Fitting an antibody to an acidic surface of gp41

An acidic protein surface poses a chemical problem: its carboxylates are comfortable in water, and a binder that covers them must replace the hydrogen bonds they lose while also fitting the nonpolar groups between them. Here that surface is a patch of helices and loops on the Mu-like prophage FluMu protein gp41 from Gallibacterium, and the binder is an antibody Fv.

Target sequence: MDKLLLGITYQNHVHYHFDVLPLTLAGECQAMEVIENLGLHDIDTLNYQQQRLVELAYLAQQMTIEGIPRDVLTPEFLFNALTTDDYVLINEKIADMRKKRIDAGANQASNSVD

Starting antibody: VH: QVQLQESGPGLVKPSETLSLTCTVSGFSISESNSHWVRQAPGKGLEWLGVIFKDGETSYNTPFTSRLTISVDTSKNQFSLKLSSVTAADTAVYYCARYDKSSSAHWGQGTLVTVSS VL: EIVLTQSPDFQSVTPKEKVTITCRASQSVYWGLHWYQQKPDQSPKLLIKHASTLESGIPSRFSGSGSGTDFTLTINSLEAEDAATYYCQQKLYLPQTFGQGTKLEIK

The predicted pose of the binder on its target:
Amino acid sequence: MDKLLLGITYQNHVHYHFDVLPLTLAGECQAMEVIENLGLHDIDTLNYQQQRLVELAYLAQQMTIEGIPRDVLTPEFLFNALTTDDYVLINEKIADMRKKRIDAGANQASNSVD
Amino acid sequence: QVQLQESGPGLVKPSETLSLTCTVSGFSISESNSHWVRQAPGKGLEWLGVIFKDGETSYNTPFTSRLTISVDTSKNQFSLKLSSVTAADTAVYYCARYDKSSSAHWGQGTLVTVSS
Amino acid sequence: EIVLTQSPDFQSVTPKEKVTITCRASQSVYWGLHWYQQKPDQSPKLLIKHASTLESGIPSRFSGSGSGTDFTLTINSLEAEDAATYYCQQKLYLPQTFGQGTKLEIK
């Protein structure tokens, strides 16, 4: 389990520990539904905050934070609580996880390590 | 008819600031976001950044300390300034915008040469 | 940052052949993938928007397909004027990114 640099405040406590997950078809559908419900599907005309909310709709499906329920991790919550440093870190960990899984399959390694 | 036209000096000395302006006609810059893209000779396209219709900016990571994008709504123009240039900044610079149908509108491009 | 990897980098092609160019994203860009054509000394020209929607005025021999991480641009029955460099672009995430390009030349 990885650790955030600055952490996220939830109910007056700072949470640091997070995991990353692959984006599943269900996760993609959930992100799309959130984007549609927020009226954000017309990406070329979004303002800065709206563009970040689209990005966060997908990110929310690819992470968990220890001590914060999954249904609290909305795009709006993350926009207000997630620092720029930690946003970059989480995305880097997602890319690393994806690359490791692809490499393990290509090398036909005996097993992926937990 | 939507048209974009880049203007500015074609030759810039190293360590100085590259400054370009994009003049937009046939469309209000307040209705969508405005982008800068460049292409070094013989190389691919590189997205530099955007100024959103609300005035916020986002820059590609290598440029966050050197790049400024700004807008002048009264002139329907947006601008790029890139400080501390080197020969690596020699490129054709394009301004680009998208309409609400997601059709793309690009300027014709202007070559900027950084020569020591 | 989302990396777009195109294949092939270069292809020499004969008129009337079917040409396929691929673009692979380092993570899902779902519907935010676009294709451009660029001829020497010209600005990029949009061909396909949102993975599969043909831009107005673009010949029907061009088509796009795919979603998520794997996308394809197809030219059915290549014409001589299709000699150009082709780029994929994602606009879903900031920073926006382009593929490295695919150059098509006529034999």
């Amino acid at each position: 389990m990885d650790k955030l640099l600055l952490g996220i405040t939830y109910q007056n406590h700072v949470h640091y520990h997070f995991d990353v997950l692959p984006l599943t078809l269900a996760g993609e559908c959930q992100a799309m539904e959130v984007i549609e419900n927020l009226g954000l599907h017309d990406i070329d005309t979004l303002n800065y905050q709206q563009q970040r909310l689209v990005e966060l709709a997908y990110l929310a499906q690819q992470m968990t934070i220890e001590g914060i329920p999954r249904d609290v991790l909305t795009p709006e919550f993350l926009f207000n609580a997630l620092t720029t440093d930690d946003y970059v870190l989480i995305n880097e960990k997602i890319a690393d996880m994806r690359k490791k899984r692809i490499d393990a399959g290509a090398n036909q390694a005996s097993n992926s390590v937990d | 008819q939507v048209q974009l036209q880049e203007s500015g000096p074609g030759l810039v000395k190293p360590s100085e600031t590259l400054s370009l302006t994009c003049t937009v006609s046939g469309f209000s810059i307040s209705e969508s976001n405005s982008h800068w893209v460049r292409q070094a000779p013989g190389k691919g396209l590189e997205w530099l950044g955007v100024i959103f219709k609300d005035g916020e900016t986002s820059y590609n990571t290598p440029f966050t300390s050197r790049l400024t994008i700004s807008v002048d709504t009264s002139k329907n123009q947006f601008s790029l300034k890139l400080s501390s240039v080197t020969a690596a900044d020699t490129a054709v610079y394009y301004c680009a915008r998208y309409d609400k149908s997601s059709s793309a509108h690009w300027g014709q491009g202007t070559l900027v040469t950084v020569s020591s | 940052e989302i990396v777009l990897t195109q294949s092939p980098d270069f292809q020499s092609v004969t008129p009337k052949e079917k040409v396929t160019i691929t673009c692979r994203a380092s993570q899902s860009v779902y519907w935010g993938l676009h294709w451009y054509q660029q001829k020497p000394d010209q600005s990029p020209k949009l061909l396909i928007k949102h993975a599969s929607t043909l831009e107005s005025g673009i010949p029907s021999r061009f088509s796009g397909s795919g979603s998520g991480t794997d996308f394809t641009l197809t030219i059915n029955s290549l014409e001589a004027e299709d000699a150009a460099t082709y780029y994929c672009q994602q606009k879903l995430y900031l920073p926006q990114t382009f593929g490295q390009g695919t150059k098509l030349e006529i034999k």

Every structure and outcome below is computed, and none is measured in a laboratory. Numbering runs sequentially along each chain rather than by an antibody scheme. Antibody residues are marked heavy or light, and all others belong to the target. Each mutant is made from and compared with the parent sequence, meaning the best design so far.

Relative to the starting antibody, would heavy N33->T + heavy F52->L + light S28->N be expected to raise or lower binding? Lower it greatly, most likely. In the parent, heavy N33 hydrogen-bonds to the backbone of target D44 and L46, heavy F52 rests against N47, Y48 and Q51, and light S28 hydrogen-bonds to E28. The mutant cannot be placed reliably, so which loss matters is unknown.

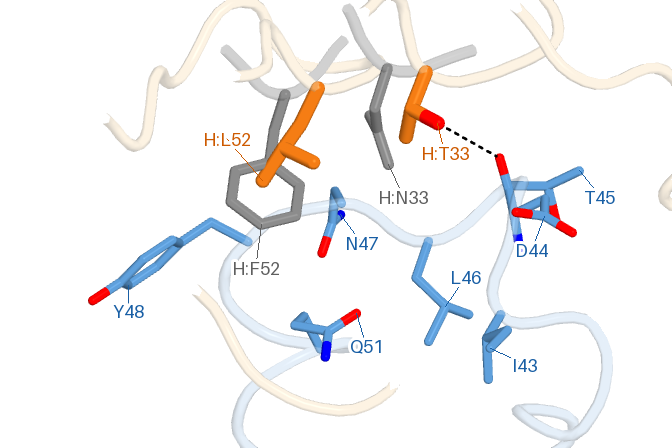
Heavy F52->L and heavy N33->T are shown near target D44, L46, Y48 and Q51, with old side chains gray, new ones orange and target residues blue. Only one of the repeated predictions is pictured each time, with dashes for its possible hydrogen bonds; the text counts only contacts that most of the models share.

How does heavy E31->K + heavy S32->R + light Y30->K fare? Predicted binding is impaired, and the mutant's placement is uncertain. Both heavy positions only graze the target in the parent, whereas light Y30 lies against E28, M32 and Y58. Added positive charge may be poor compensation for that ring.

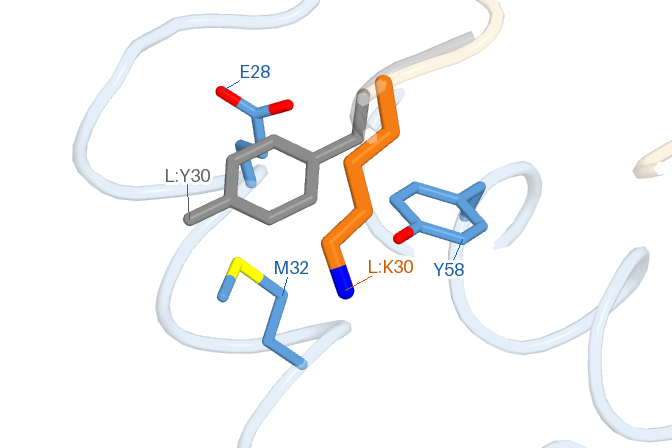
Light Y30->K is shown with target E28, M32 and Y58.

What does heavy E31->K + light W31->F + light L94->E do to binding? It is predicted to impair it. Heavy E31 and light W31 make only glancing contact, but light L94 touches Q51 and bonds through its backbone to E55. A glutamate there might be repelled by E55, though no dependable model of the complex shows this.

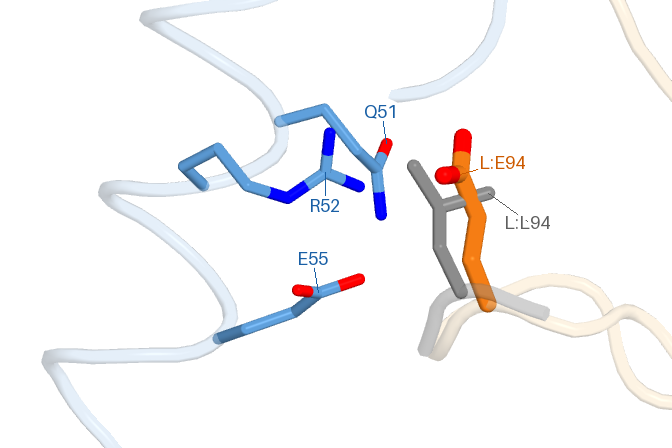
Light L94->E is shown with target Q51, R52 and E55.

Would light S28->N + light K91->Y + light L94->H raise or lower binding? Lower it sharply, the prediction says. Light K91 forms a salt bridge with D44, which a neutral tyrosine cannot keep. That is a plausible cause, but the other substitutions alter residues touching E28, Q51 and E55, and the new arrangement is unresolved.

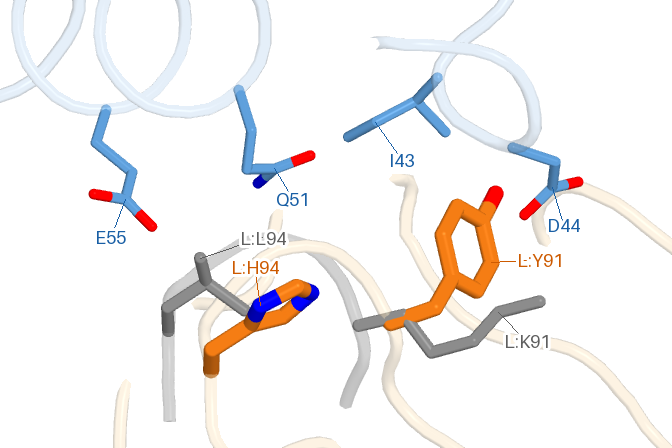
Light K91->Y and light L94->H are shown with target D44, Q51 and E55.

What is the outcome of heavy K53->Y + light G32->Y + light L94->I? Predicted binding is greatly improved. Heavy K53 offers a hydrogen bond to the T45 backbone, while its replacement lies along T45, L46 and N47 and hydrogen-bonds to Q50. Light G32 has no lasting contact, but tyrosine there meets I43 and Y58 and hydrogen-bonds to the latter. Light I94 keeps the Q51 contact and adds Y48, losing the backbone bond to E55. The tyrosines probably help by pairing a broad ring with a polar tip, although no substitution is tested alone. All three enter the parent sequence.

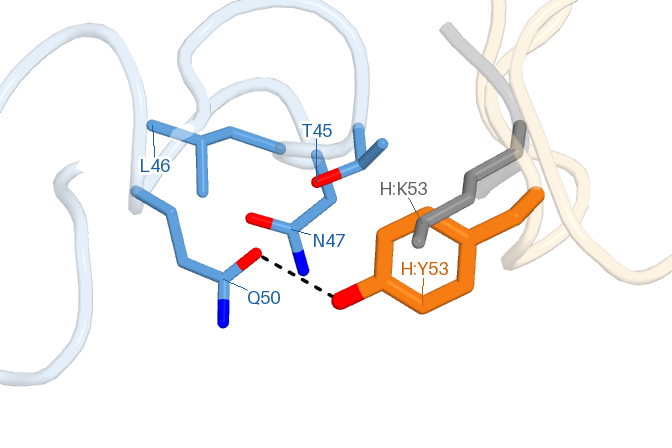
Heavy K53->Y is shown with target T45, L46, N47 and Q50.

What does heavy S58->G + light Y93->S do to binding? It leaves predicted binding about the same, and the parent sequence stays. Heavy position 58 loses only a faint touch on Y48. At light position 93, a serine hydrogen bond to E55 replaces the ring's contact with that residue, suggesting that the ring is dispensable.

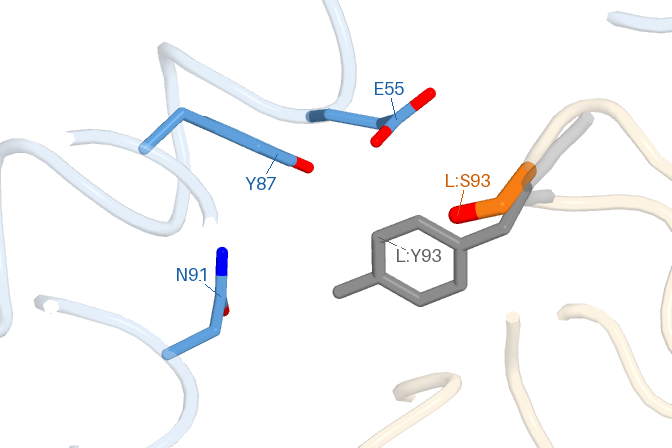
Light Y93->S is shown with target E55, Y87 and N91.

Should heavy F52->S + heavy Y98->H + light Y30->Q strengthen or weaken binding? It is expected to weaken it greatly. Heavy S52 keeps N47 but loses Y48, and heavy H98 still meets D44. Light Q30 retains Y58 but lacks the L23 contact and Q62 hydrogen bond that tyrosine makes in this parent. Lost aromatic surface is a reasonable explanation.

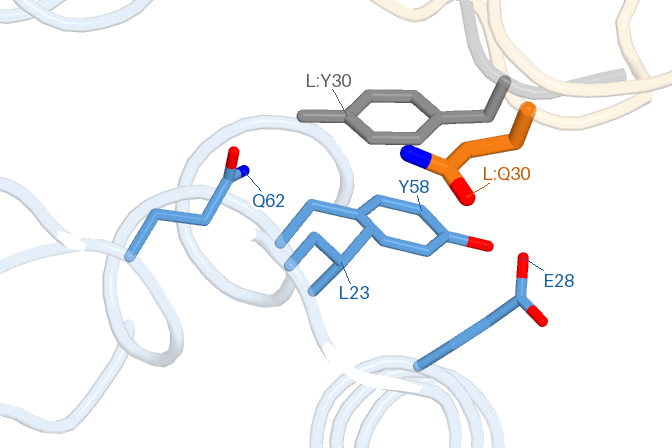
Light Y30->Q is shown with target L23, E28, Y58 and Q62.

How does heavy F52->L + heavy K100->G + light Y30->W turn out? Computed binding is severely impaired, with no trustworthy placement. Heavy K100 only brushes D42 and T45 in the parent. Leucine removes the flat face against N47 and Y48, and tryptophan is bulkier than the tyrosine that bonds to Q62 and lacks its hydroxyl. Shape may therefore matter beyond hydrophobicity.

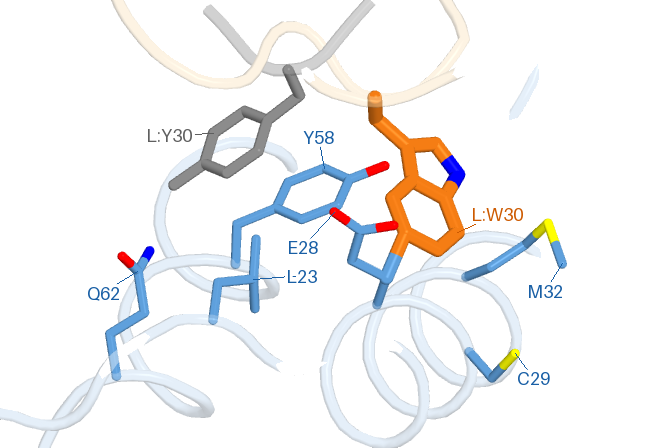
Light Y30->W is shown with target L23, M32, Y58 and Q62.

What effect does heavy D54->Q + light Y32->I + light Y93->K have? It greatly weakens predicted binding. In the parent, heavy D54 hydrogen-bonds to N47, light Y32 fits against I43 and Y58, and light Y93 touches E55. Isoleucine cannot keep the hydrogen bond to Y58, which may contribute, and the model is too uncertain to say whether lysine pairs with E55.

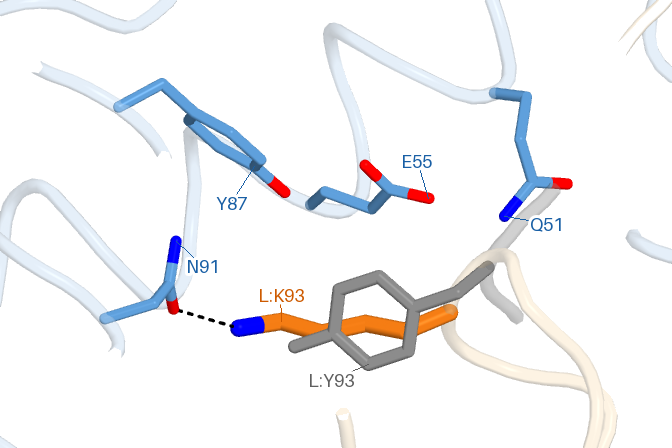
Light Y93->K is shown with target Q51, E55 and Y87.

Would heavy Y53->P + light Y32->G be expected to raise or lower binding? Lower it by a wide margin. Both recently gained tyrosines disappear, one from beside T45, L46, N47 and Q50, the other from beside I43 and Y58, and no convincing complex emerges. This supports the value of the pair, although proline could also distort its loop.

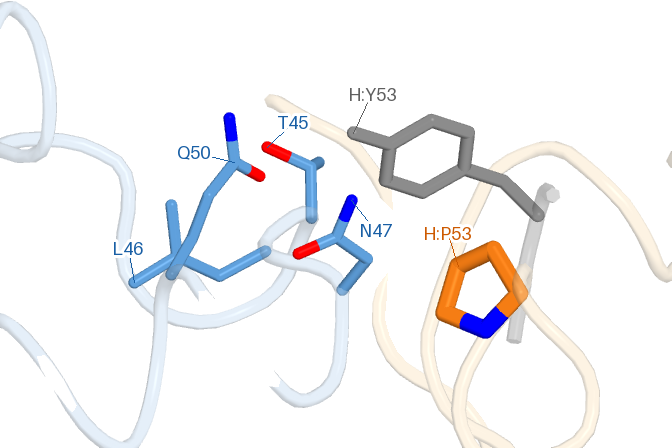
Heavy Y53->P is shown with target T45, L46, N47 and Q50.

How does heavy E56->R + heavy K100->D fare? Predicted binding is much poorer. Heavy R56 gains contact with Y48, but heavy D100 puts a negative charge near target D42. Heavy Y53 also loses T45, and heavy D54 its hydrogen bond to N47. Repulsion may unsettle this region, though the arginine could share the blame.

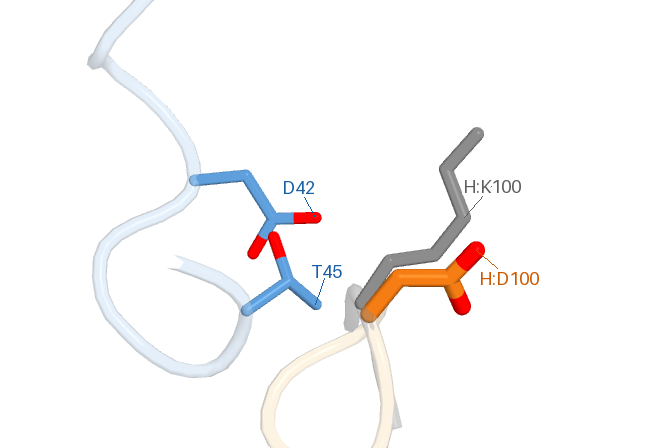
Heavy K100->D is shown with target D42 and T45.

What does heavy N33->L + heavy S102->R + light Y93->R do to binding? It is predicted to impair it severely. Heavy R102 trades a hydrogen bond to D44 for a salt bridge with D42, and light R93 forms a salt bridge with E55. Heavy L33, however, merely rests against D44, without asparagine's bonds to the D44 and L46 backbone, and heavy Y53 and heavy D54 lose contacts nearby. New salt bridges do not guarantee a better design.

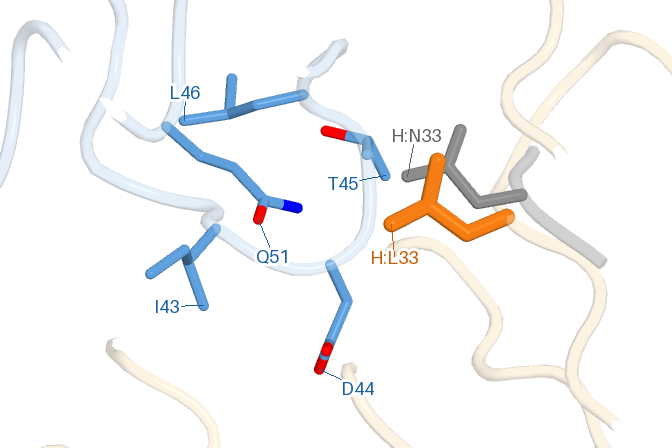
Heavy N33->L is shown with target I43, D44, T45 and L46.

Is heavy K100->Y + heavy S102->D + light Y93->G likely to raise or lower binding? The prediction is a steep fall. Heavy Y100 remains marginal, and light G93 gives up E55. Heavy D102 replaces a hydrogen-bond partner of D44 with a carboxylate close to both D42 and D44, making repulsion the leading suspect.

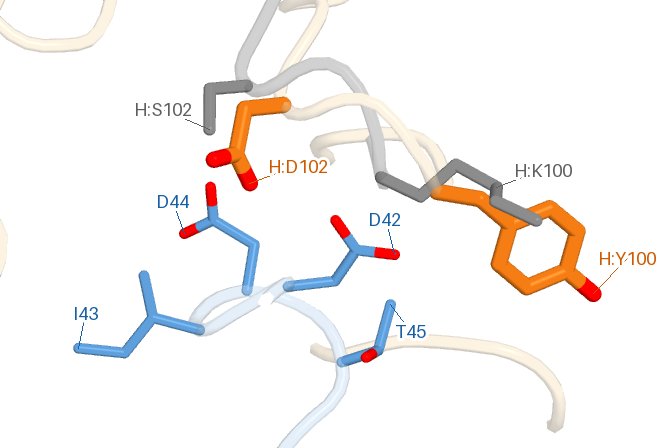
Heavy S102->D and heavy K100->Y are shown with target D42, D44 and T45.

What is the outcome of heavy K100->Q + light Y32->A + light K91->R? Modelled binding is far weaker, and the mutant's position is unsettled. Heavy K100 has little contact to lose, but alanine removes the ring beside I43 and Y58. Arginine keeps the charge of light K91, yet its larger head may fit the D44 salt bridge differently.

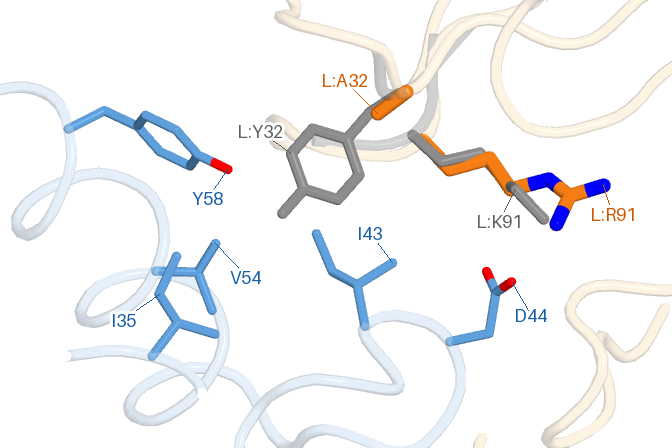
Light Y32->A and light K91->R are laid onto the parent's pose beside target I43, D44, V54 and Y58.

How does heavy N33->L + light I94->T affect binding? It greatly reduces predicted binding. Light T94 loses Y48 and only skims Q51. Heavy L33 again lacks the backbone hydrogen bonds, while heavy Y53 and heavy D54 lose their bonds to Q50 and N47. Similar damage in both heavy L33 mutants suggests that asparagine holds the target loop in register for its neighbours.

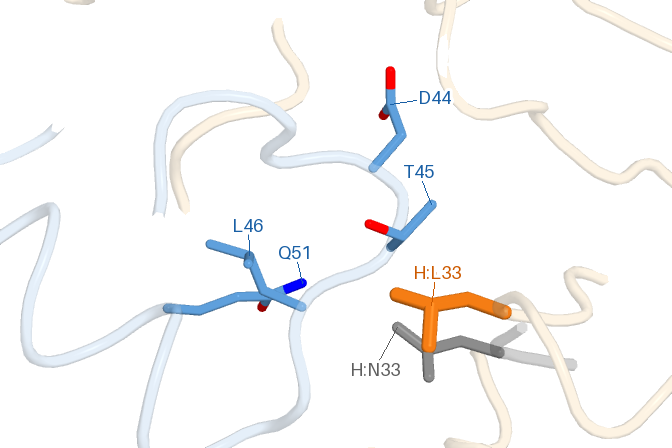
Heavy N33->L is shown with target D44, T45, L46 and Q51.

Would heavy Y53->I + light W31->R + light Y32->R be expected to raise or lower binding? Lower it greatly, most likely. Heavy I53 retains only N47. Light R31 loses tryptophan's contacts with E28 and M32, and light R32 merely grazes H41, I43 and V54, leaving Y58. Removal of the tyrosines again offers an explanation.

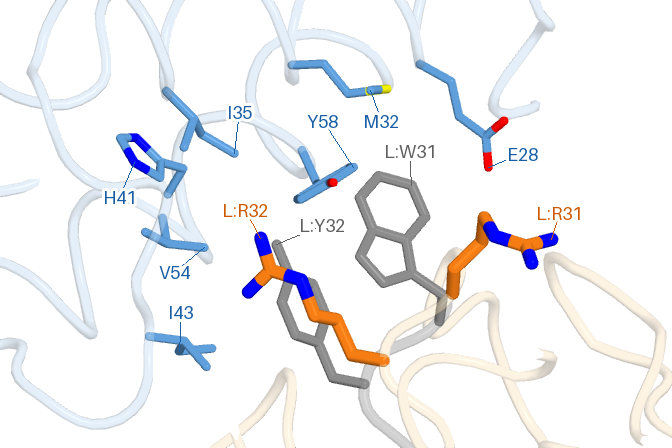
Light Y32->R and light W31->R are shown with target E28, M32, I43 and Y58.

How does heavy S102->G + light W31->R turn out? Predicted binding improves, and both substitutions join the parent sequence. Heavy G102 gives up the hydrogen bond to D44, light R31 keeps M32 but not E28, and light H50 gains contact with D42. These contacts do not readily explain the gain, though glycine may leave room for a closer fit. Light R31 is evidently acceptable in this setting, with both tyrosines present.

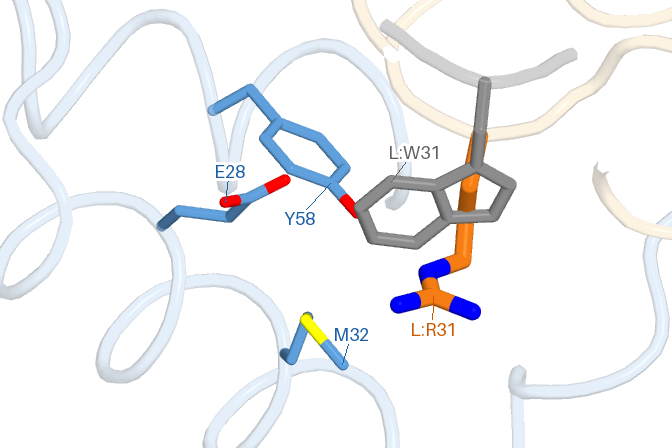
Light W31->R is shown with target E28, M32 and Y58.

What does heavy Y98->F + light E55->Q + light Q96->E do to binding? It enhances predicted binding, and all three substitutions are kept. Heavy F98 still lies against D44, and neither light position has steady target contact before or after. Light H34 gains a hydrogen bond to D44 and heavy F52 regains Q51, while light K91 keeps its D44 salt bridge with less close packing. Removing the hydroxyl may let the groups around D44 rearrange, but the relocated charge could also act indirectly.

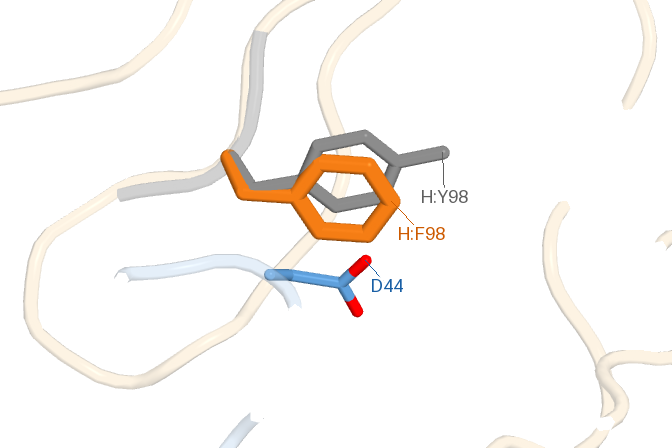
Heavy Y98->F is shown with target D44.

This last mutant is the best design overall, predicted to bind far better than the start and with a confidently modelled interface. It carries heavy K53->Y + heavy Y98->F + heavy S102->G + light W31->R + light G32->Y + light E55->Q + light L94->I + light Q96->E.

Final antibody: VH: QVQLQESGPGLVKPSETLSLTCTVSGFSISESNSHWVRQAPGKGLEWLGVIFYDGETSYNTPFTSRLTISVDTSKNQFSLKLSSVTAADTAVYYCARFDKSGSAHWGQGTLVTVSS VL: EIVLTQSPDFQSVTPKEKVTITCRASQSVYRYLHWYQQKPDQSPKLLIKHASTLQSGIPSRFSGSGSGTDFTLTINSLEAEDAATYYCQQKLYIPETFGQGTKLEIK

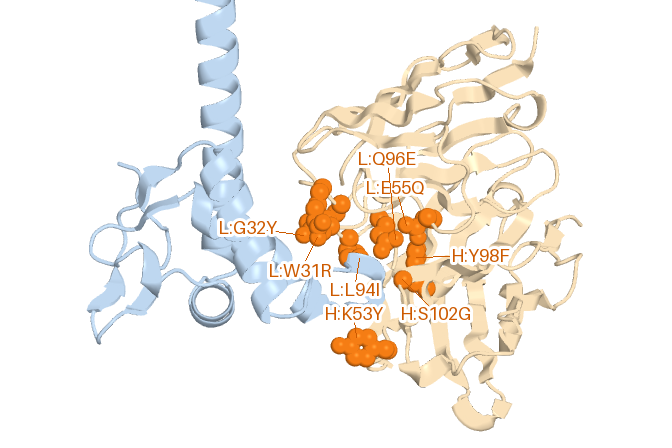
The whole final complex is shown with the target pale blue, the antibody pale orange and side chains that differ from the start as orange spheres.

The predictions favor a precise polar setting for the target stretch from D42 to L46. Heavy N33 supplies a small amide for its backbone, light K91 and light K49 supply positive charge, and light H34 and light H50 add hydrogen bonds, with heavy F98 lying against D44. Around this they favor aromatic side chains: heavy F52 and heavy Y53 along L46 to Q51, supported by the bond from heavy D54 to N47, and tyrosines at light positions 30 and 32 beside target Y58. Nonpolar light I94 suits Y48, while light position 93 can accept serine and heavy position 102 does well when small.

The predictions disfavor new acidic residues at heavy positions 100 and 102, leucine at heavy position 33, and trading the central rings for smaller or charged side chains. Because the substitutions come in groups, these preferences remain inferences. Together they favor keeping the backbone hydrogen bonds and aromatic fit over adding positive charge simply because the target is acidic.